Scientist: The target is a hydrogenase maturation protease from the Terrabacteria group: MSARILVAGIGNDLLGDDGFGVTAIRRLAARGVPHDVRLHESGIAGIGLVQELLDGFEALVMLDAADRGAAPGTLHLLEVEVPDTATLSDERRRELMSDMHWTVPSLALILARALDALPPKVFILGCQPTEMGLGIGLSPAVDRAATEAVERVLALIATLSAGSGSGSLARREPVPAPAAASPSGVGR

The starting nanobody, numbered sequentially along its chain, is: QVQLVESGGGLVQAGGSLKVSCAASGRSLSFSSMAWFRQAPGKEREFVSGIRYKGRTYYADSVKGRFTISRDNTKNTVSLQMDSLKPEDTAVYYCAATRGFYTDVTEEPIYDYWGQGTQVTVSS

A model of the two together, with the target as the first chain:
Amino acid sequence: MSARILVAGIGNDLLGDDGFGVTAIRRLAARGVPHDVRLHESGIAGIGLVQELLDGFEALVMLDAADRGAAPGTLHLLEVEVPDTATLSDERRRELMSDMHWTVPSLALILARALDALPPKVFILGCQPTEMGLGIGLSPAVDRAATEAVERVLALIATLSAGSGSGSLARREPVPAPAAASPSGVGR
Amino acid sequence: QVQLVESGGGLVQAGGSLKVSCAASGRSLSFSSMAWFRQAPGKEREFVSGIRYKGRTYYADSVKGRFTISRDNTKNTVSLQMDSLKPEDTAVYYCAATRGFYTDVTEEPIYDYWGQGTQVTVSS
Repeated sequence: MSARILVAGIGNDLLGDDGFGVTAIRRLAARGVPHDVRLHESGIAGIGLVQELLDGFEALVMLDAADRGAAPGTLHLLEVEVPDTATLSDERRRELMSDMHWTVPSLALILARALDALPPKVFILGCQPTEMGLGIGLSPAVDRAATEAVERVLALIATLSAGSGSGSLARREPVPAPAAASPSGVGR
Repeated sequence: QVQLVESGGGLVQAGGSLKVSCAASGRSLSFSSMAWFRQAPGKEREFVSGIRYKGRTYYADSVKGRFTISRDNTKNTVSLQMDSLKPEDTAVYYCAATRGFYTDVTEEPIYDYWGQGTQVTVSS
């Protein structure tokens, strides 16, 4: 039986908490997943994710870290709706690609949609890092979050495999910015 | 660097109207979802209204029917027309924008960019 759900870990495990997604994928692999789930360690290689998506999936779940000014280790599960590039003018496509330089997962998703390879259901489970910088290993808060993320992903997988569940099991958490801390805040 | 700047706040009598606007600079936000949040003294910041990049609008129940969000991608702005204002609408109003393509625009933490806020005061 072929896999129906792709779970991809995003980020650079040489940059501290930016290794959240890759670490969570490795923990999912150690835990074991249902036969209809494929795990992919995307890292920072967006074209590799697109190549995986060409096999055809019903859902994509991405694990990624980004700084949004929330408490470290906060998880947020969001459903994603990618723009249809086939309907855009060249100018609008270039504008979209400029915005996509902010995150690698976003560029991969736009390209996958252009290649008719994007699954109909796309989710990102984001984690607030403590700090992104050179170093190996997750901070304690993000390390705990990576373990929690395994449980959140397994719960989402169970909902998606049932084929009738819609997002009522999803918990809303902040989705971090992928760039280094660029503070914009409430009450400045 | 993206900057969001609110304007149009002020003092208004109950039952009156006010329009707040948010101008973005640094980059186009035409593919971003944008929203207004507010924070009254001593309270947590709450969602007021949001607009997805395709134009679909969302409103908190407390403002539905009274407030109207709109965006102008050519001016890189989002506006909130506030009618039938009540004293409980008194708050600092914050503009926010996402970098991502999310279906749920009501959650504060999904927003990457935030403005400084503009004070709206509704007197009885």

Colleague: Every structure and binding effect we discuss is computed, not measured.

Scientist: What does F101L in the binder's CDR3 do?

Colleague: It is predicted to weaken binding. Phe101 pairs backbones with target Glu81 and packs against target Pro83, Leu96 and Ile110. Leucine may fill that hydrophobic patch less well, but the mutant has no reliable pose to check.

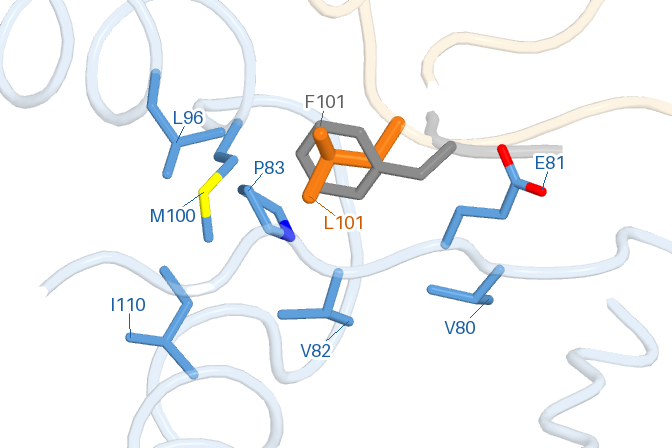
F101L near target Glu81, Pro83, Leu96 and Ile110, with the old side chain gray, the new one orange and target residues blue. Each close-up shows one of several predicted models, with close polar atoms joined by dashes; a bond that most other predictions lack is treated as absent in the text.

Scientist: And Y102H, next door?

Colleague: Weaker binding is predicted. Tyr102 hydrogen-bonds to target Arg68 and lies against Leu78 and Val80. The shorter, more polar histidine probably cannot do both jobs.

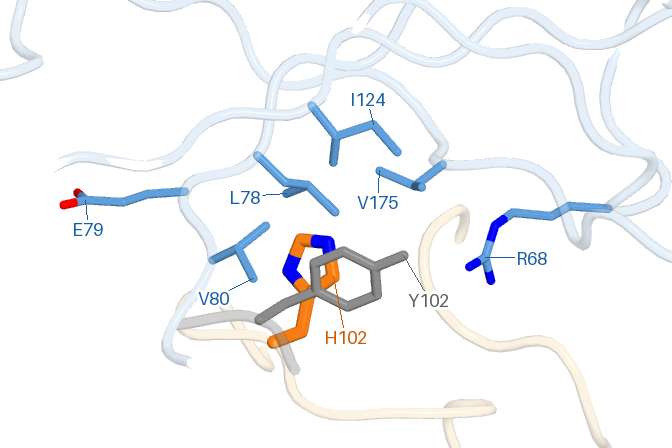
Y102H laid onto the baseline pose, near target Arg68, Leu78 and Val80.

Scientist: How about I110M, further along CDR3?

Colleague: That is predicted to weaken binding. The binder's Ile110 rests on target Leu78, and its backbone hydrogen-bonds to Arg68. Methionine is hydrophobic too, so isoleucine's branched shape may matter.

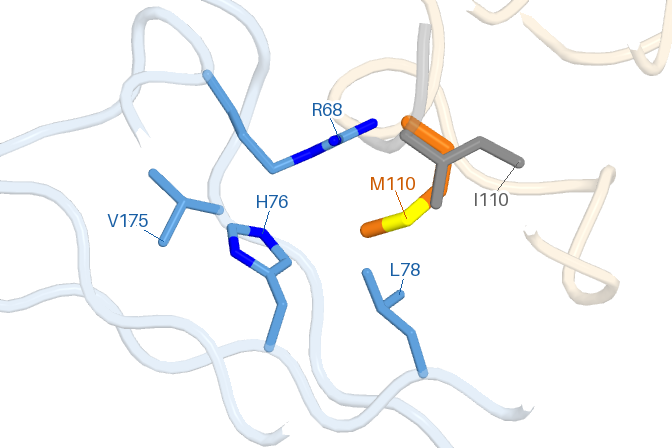
I110M near target Arg68 and Leu78.

Scientist: What about I110E?

Colleague: It is also predicted to weaken binding, and no dependable pose emerges. Although target Arg68 is nearby, glutamate would put a charge against nonpolar Leu78. Both replacements suggest a preference for a compact hydrophobic side chain.

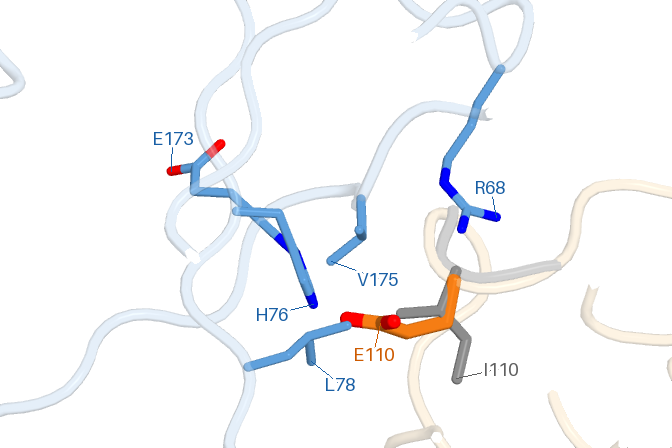
I110E laid onto the baseline pose, near target Arg68 and Leu78.

Scientist: What happens with E107G and P109A together in CDR3?

Colleague: The pair is predicted to weaken binding. Glu107 touches target His76 and forms a salt bridge with Arg172, while Pro109's backbone bonds to Arg68. Smaller, more flexible residues may loosen the loop, though neither mutation can be singled out.

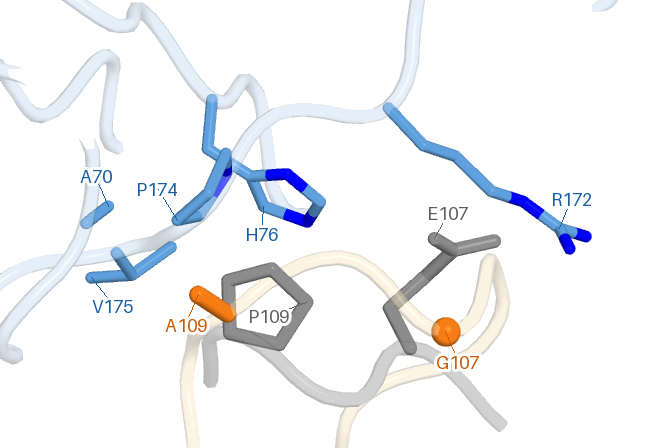
E107G and P109A laid onto the baseline pose, near target His76 and Arg172.

Scientist: Back at position 101, what does F101I give?

Colleague: Predicted binding is about unchanged, so the baseline stays. In a shifted pose, Ile101 keeps target Glu81 and Pro83, trades Leu96 and Ile110 for Pro105, and gains a backbone bond to Val104. Binder Tyr53 gains a hydrogen bond to Glu81, while Ser30 and Phe31 lose some contacts. An aromatic ring thus seems dispensable, though why isoleucine outdoes leucine is unclear.

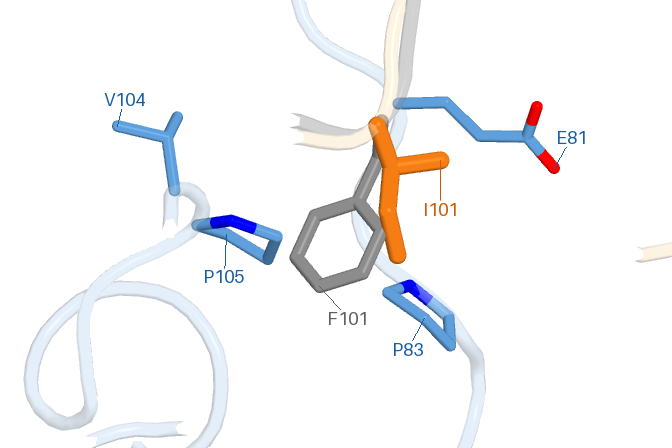
F101I with the old binder laid onto the new pose, near target Glu81, Pro83, Val104 and Pro105.

Scientist: And F31L, in CDR1?

Colleague: It is predicted to weaken binding. Phe31 spreads across target Pro83, Leu88, Arg92, Glu95 and Leu96, largely along a helix. Leucine likely covers too little of that surface.

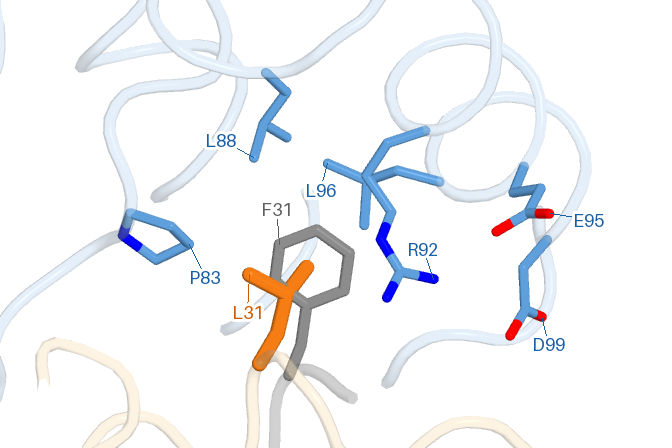
F31L near target Pro83, Leu88, Arg92, Glu95 and Leu96.

Scientist: How does D112V in CDR3 fare?

Colleague: The prediction is weaker binding. Asp112 forms a salt bridge with target Arg68. Valine cannot, which plausibly explains the loss.

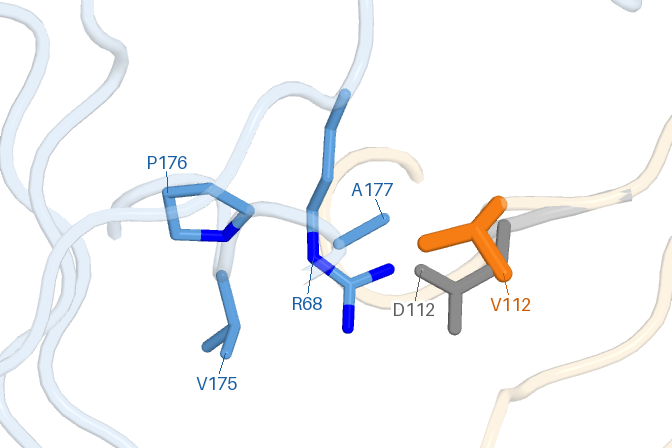
D112V laid onto the baseline pose, near target Arg68.

Scientist: What about L29R in CDR1?

Colleague: That mutant is predicted to weaken binding. Leu29 has no consistent contact with the target, so the contacts offer no explanation. A long, charged side chain might disturb the loop itself.

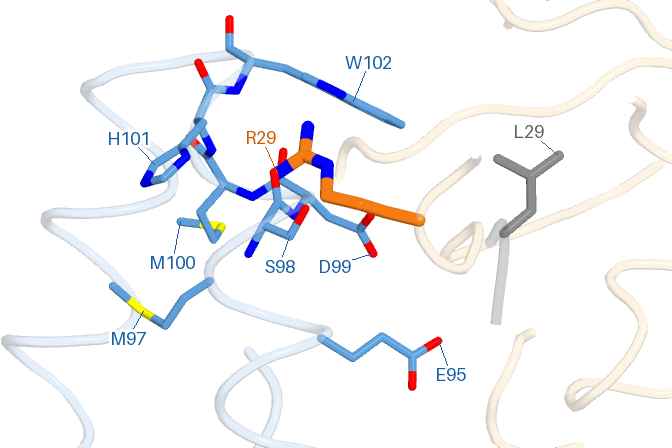
L29R laid onto the baseline pose, near target Glu95, Asp99 and His101.

Scientist: Suppose S30D in CDR1 comes with K54Q in CDR2?

Colleague: Together they are predicted to weaken binding. Ser30 hydrogen-bonds to target Arg92, and Lys54 forms a salt bridge with Glu81. Glutamine gives up that charge pair, and aspartate could be repelled by nearby target Glu95. Either or both may be responsible.

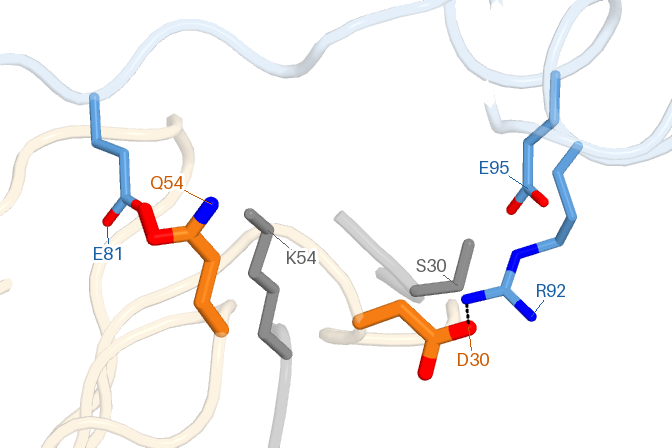
S30D and K54Q near target Glu81, Arg92 and Glu95.

Scientist: And T103K with P109V, both in CDR3?

Colleague: These are predicted to strengthen binding greatly, and the mutant becomes the baseline. Lys103 keeps threonine's backbone pairing with target Glu79 and swaps another hydrogen bond for a salt bridge to it. Val109 keeps the backbone bond to Arg68 and adds packing on Arg68, His76 and Leu78. As the pose shifts, binder Lys54 loses its salt bridge and Glu107 leaves His76. Matching charge and added nonpolar contact could both help, but their shares cannot be separated.

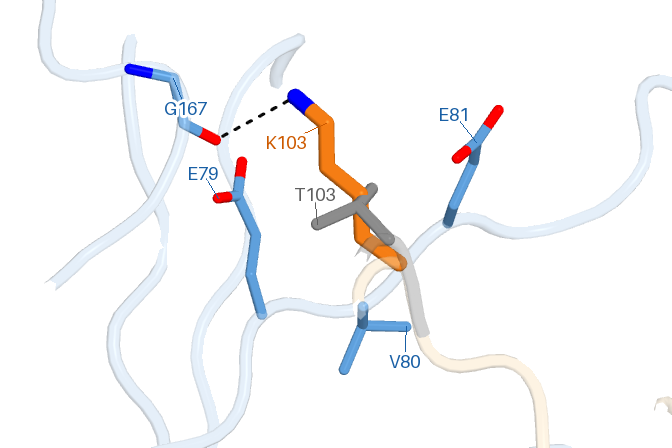
T103K near target Glu79, Val80 and Glu81.

Scientist: On that baseline, what does E107I do?

Colleague: It is predicted to strengthen binding and is carried forward. Glu107 now only grazes target Leu77 and Leu78, and isoleucine just brushes Leu78 and Arg188. The benefit may be indirect: the pose moves, bringing binder Arg99 against target Thr103 and binder Phe101 against target Ser106.

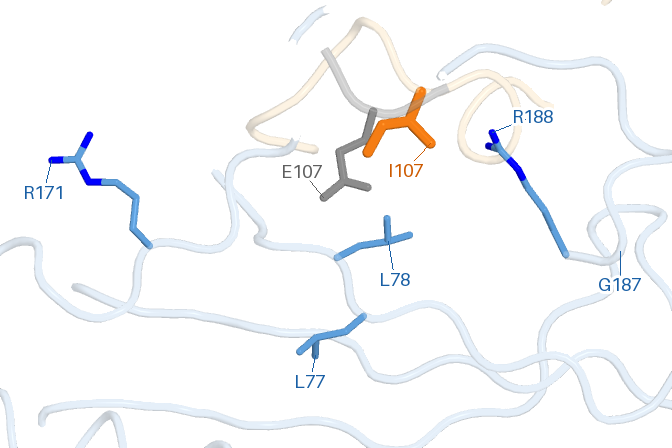
E107I near target Leu77, Leu78 and Arg188.

Scientist: What about Y53S in CDR2 plus G100S in CDR3?

Colleague: This mutant is predicted to weaken binding sharply, with no trustworthy pose. Tyr53 packs against target Pro83, while Gly100 lightly touches target Trp102 and Ser106. Losing the ring may uncover the proline, and a side chain at 100 may crowd or strain the loop. Their effects are not isolated.

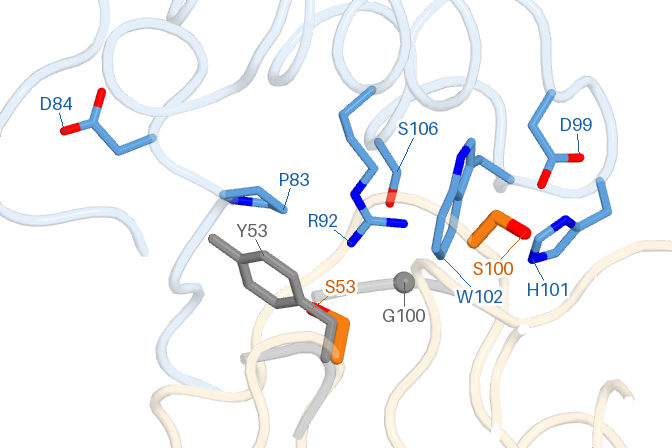
Y53S and G100S laid onto the baseline pose, near target Pro83, Trp102 and Ser106.

Scientist: Returning to CDR1, how does L29I do?

Colleague: It leaves predicted binding much the same and is not kept. Leu29 skims target His101, and isoleucine makes no lasting contact. The pose shifts so that binder Val2 meets His101 and Arg27 meets target Trp102. Given the arginine result, staying hydrophobic may be what counts here.

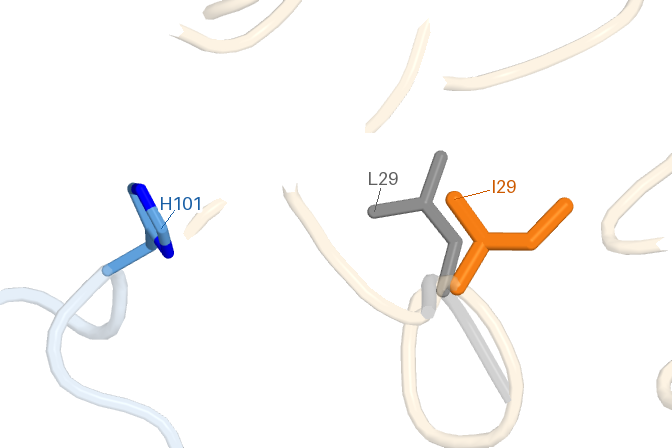
L29I near target His101.

Scientist: And R52H, in CDR2?

Colleague: It is predicted to strengthen binding, making it the new baseline. Arg52's salt bridge with target Glu81 becomes a histidine hydrogen bond. In the adjusted pose, binder Tyr53 bonds to Glu81's backbone and Lys54 regains its salt bridge. The shorter side chain may let its neighbours share that glutamate.

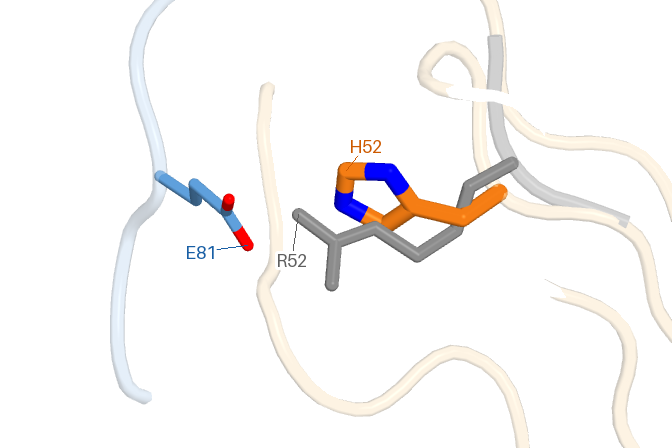
R52H with the old binder laid onto the new pose, near target Glu81.

Scientist: What does R99N in CDR3 change?

Colleague: Predicted binding hardly moves, so arginine stays. Both residues hydrogen-bond to the backbone of target His101, while packing shifts from target Thr103 to Trp102. The positive charge appears unnecessary.

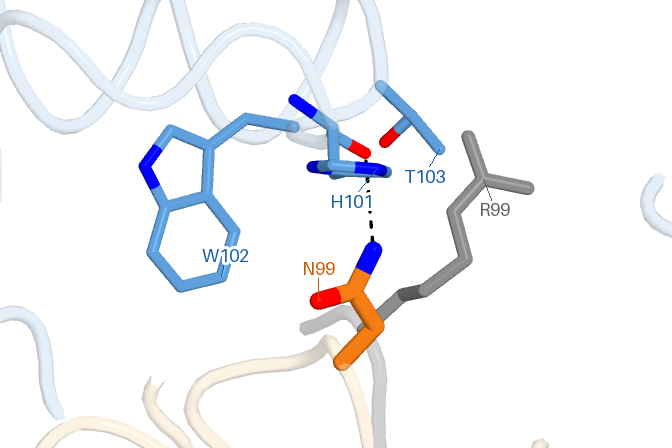
R99N near target His101, Trp102 and Thr103.

Scientist: And V109L?

Colleague: It is predicted to leave binding about level, and valine is retained. The backbone bond to target Arg68 survives a pose shift, and packing moves from Arg68 and His76 to His76 and Leu78. Either branched side chain seems to suit this surface.

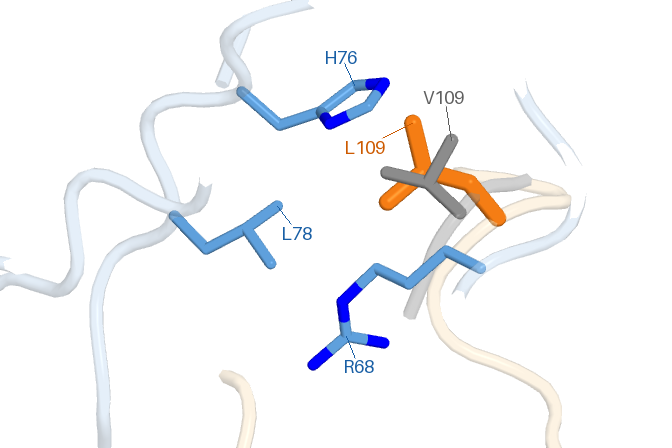
V109L near target Arg68, His76 and Leu78.

Scientist: Which design is best overall?

Colleague: The one carrying R52H, T103K, E107I and P109V. It has a confidently modelled interface and is predicted to bind far more strongly than the start. Its sequence is: QVQLVESGGGLVQAGGSLKVSCAASGRSLSFSSMAWFRQAPGKEREFVSGIHYKGRTYYADSVKGRFTISRDNTKNTVSLQMDSLKPEDTAVYYCAATRGFYKDVTIEVIYDYWGQGTQVTVSS

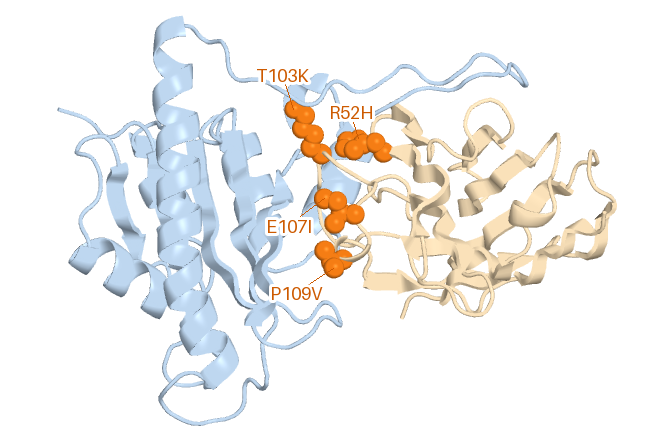
The final complex, with the target pale blue, the binder pale orange and side chains that differ from the start as orange spheres.

Scientist: So what does this target want from a binder?

Colleague: The predictions favor CDR3 backbone pairing with target Glu79 and Glu81, surrounded by complementary side chains. On the binder, that means Lys103 for Glu79, and His52, Lys54 and Arg56 around Glu81. The target's Pro83 and Leu96 region suits Phe31 and either phenylalanine or isoleucine at 101, with Tyr53 also covering the proline. Its Arg68, His76 and Leu78 surface suits Tyr102, valine or leucine at 109, and Ile110. Binder Ser28 and Ser30 add hydrogen bonds to the helix bearing Arg92 and Glu95, and isoleucine is preferred to glutamate at 107.

The predictions disfavor leucine at binder positions 31 and 101, histidine at 102, methionine or glutamate at 110, arginine at 29 and, in the starting design, valine at 112. They also argue against the pairs E107G with P109A, S30D with K54Q, and especially Y53S with G100S.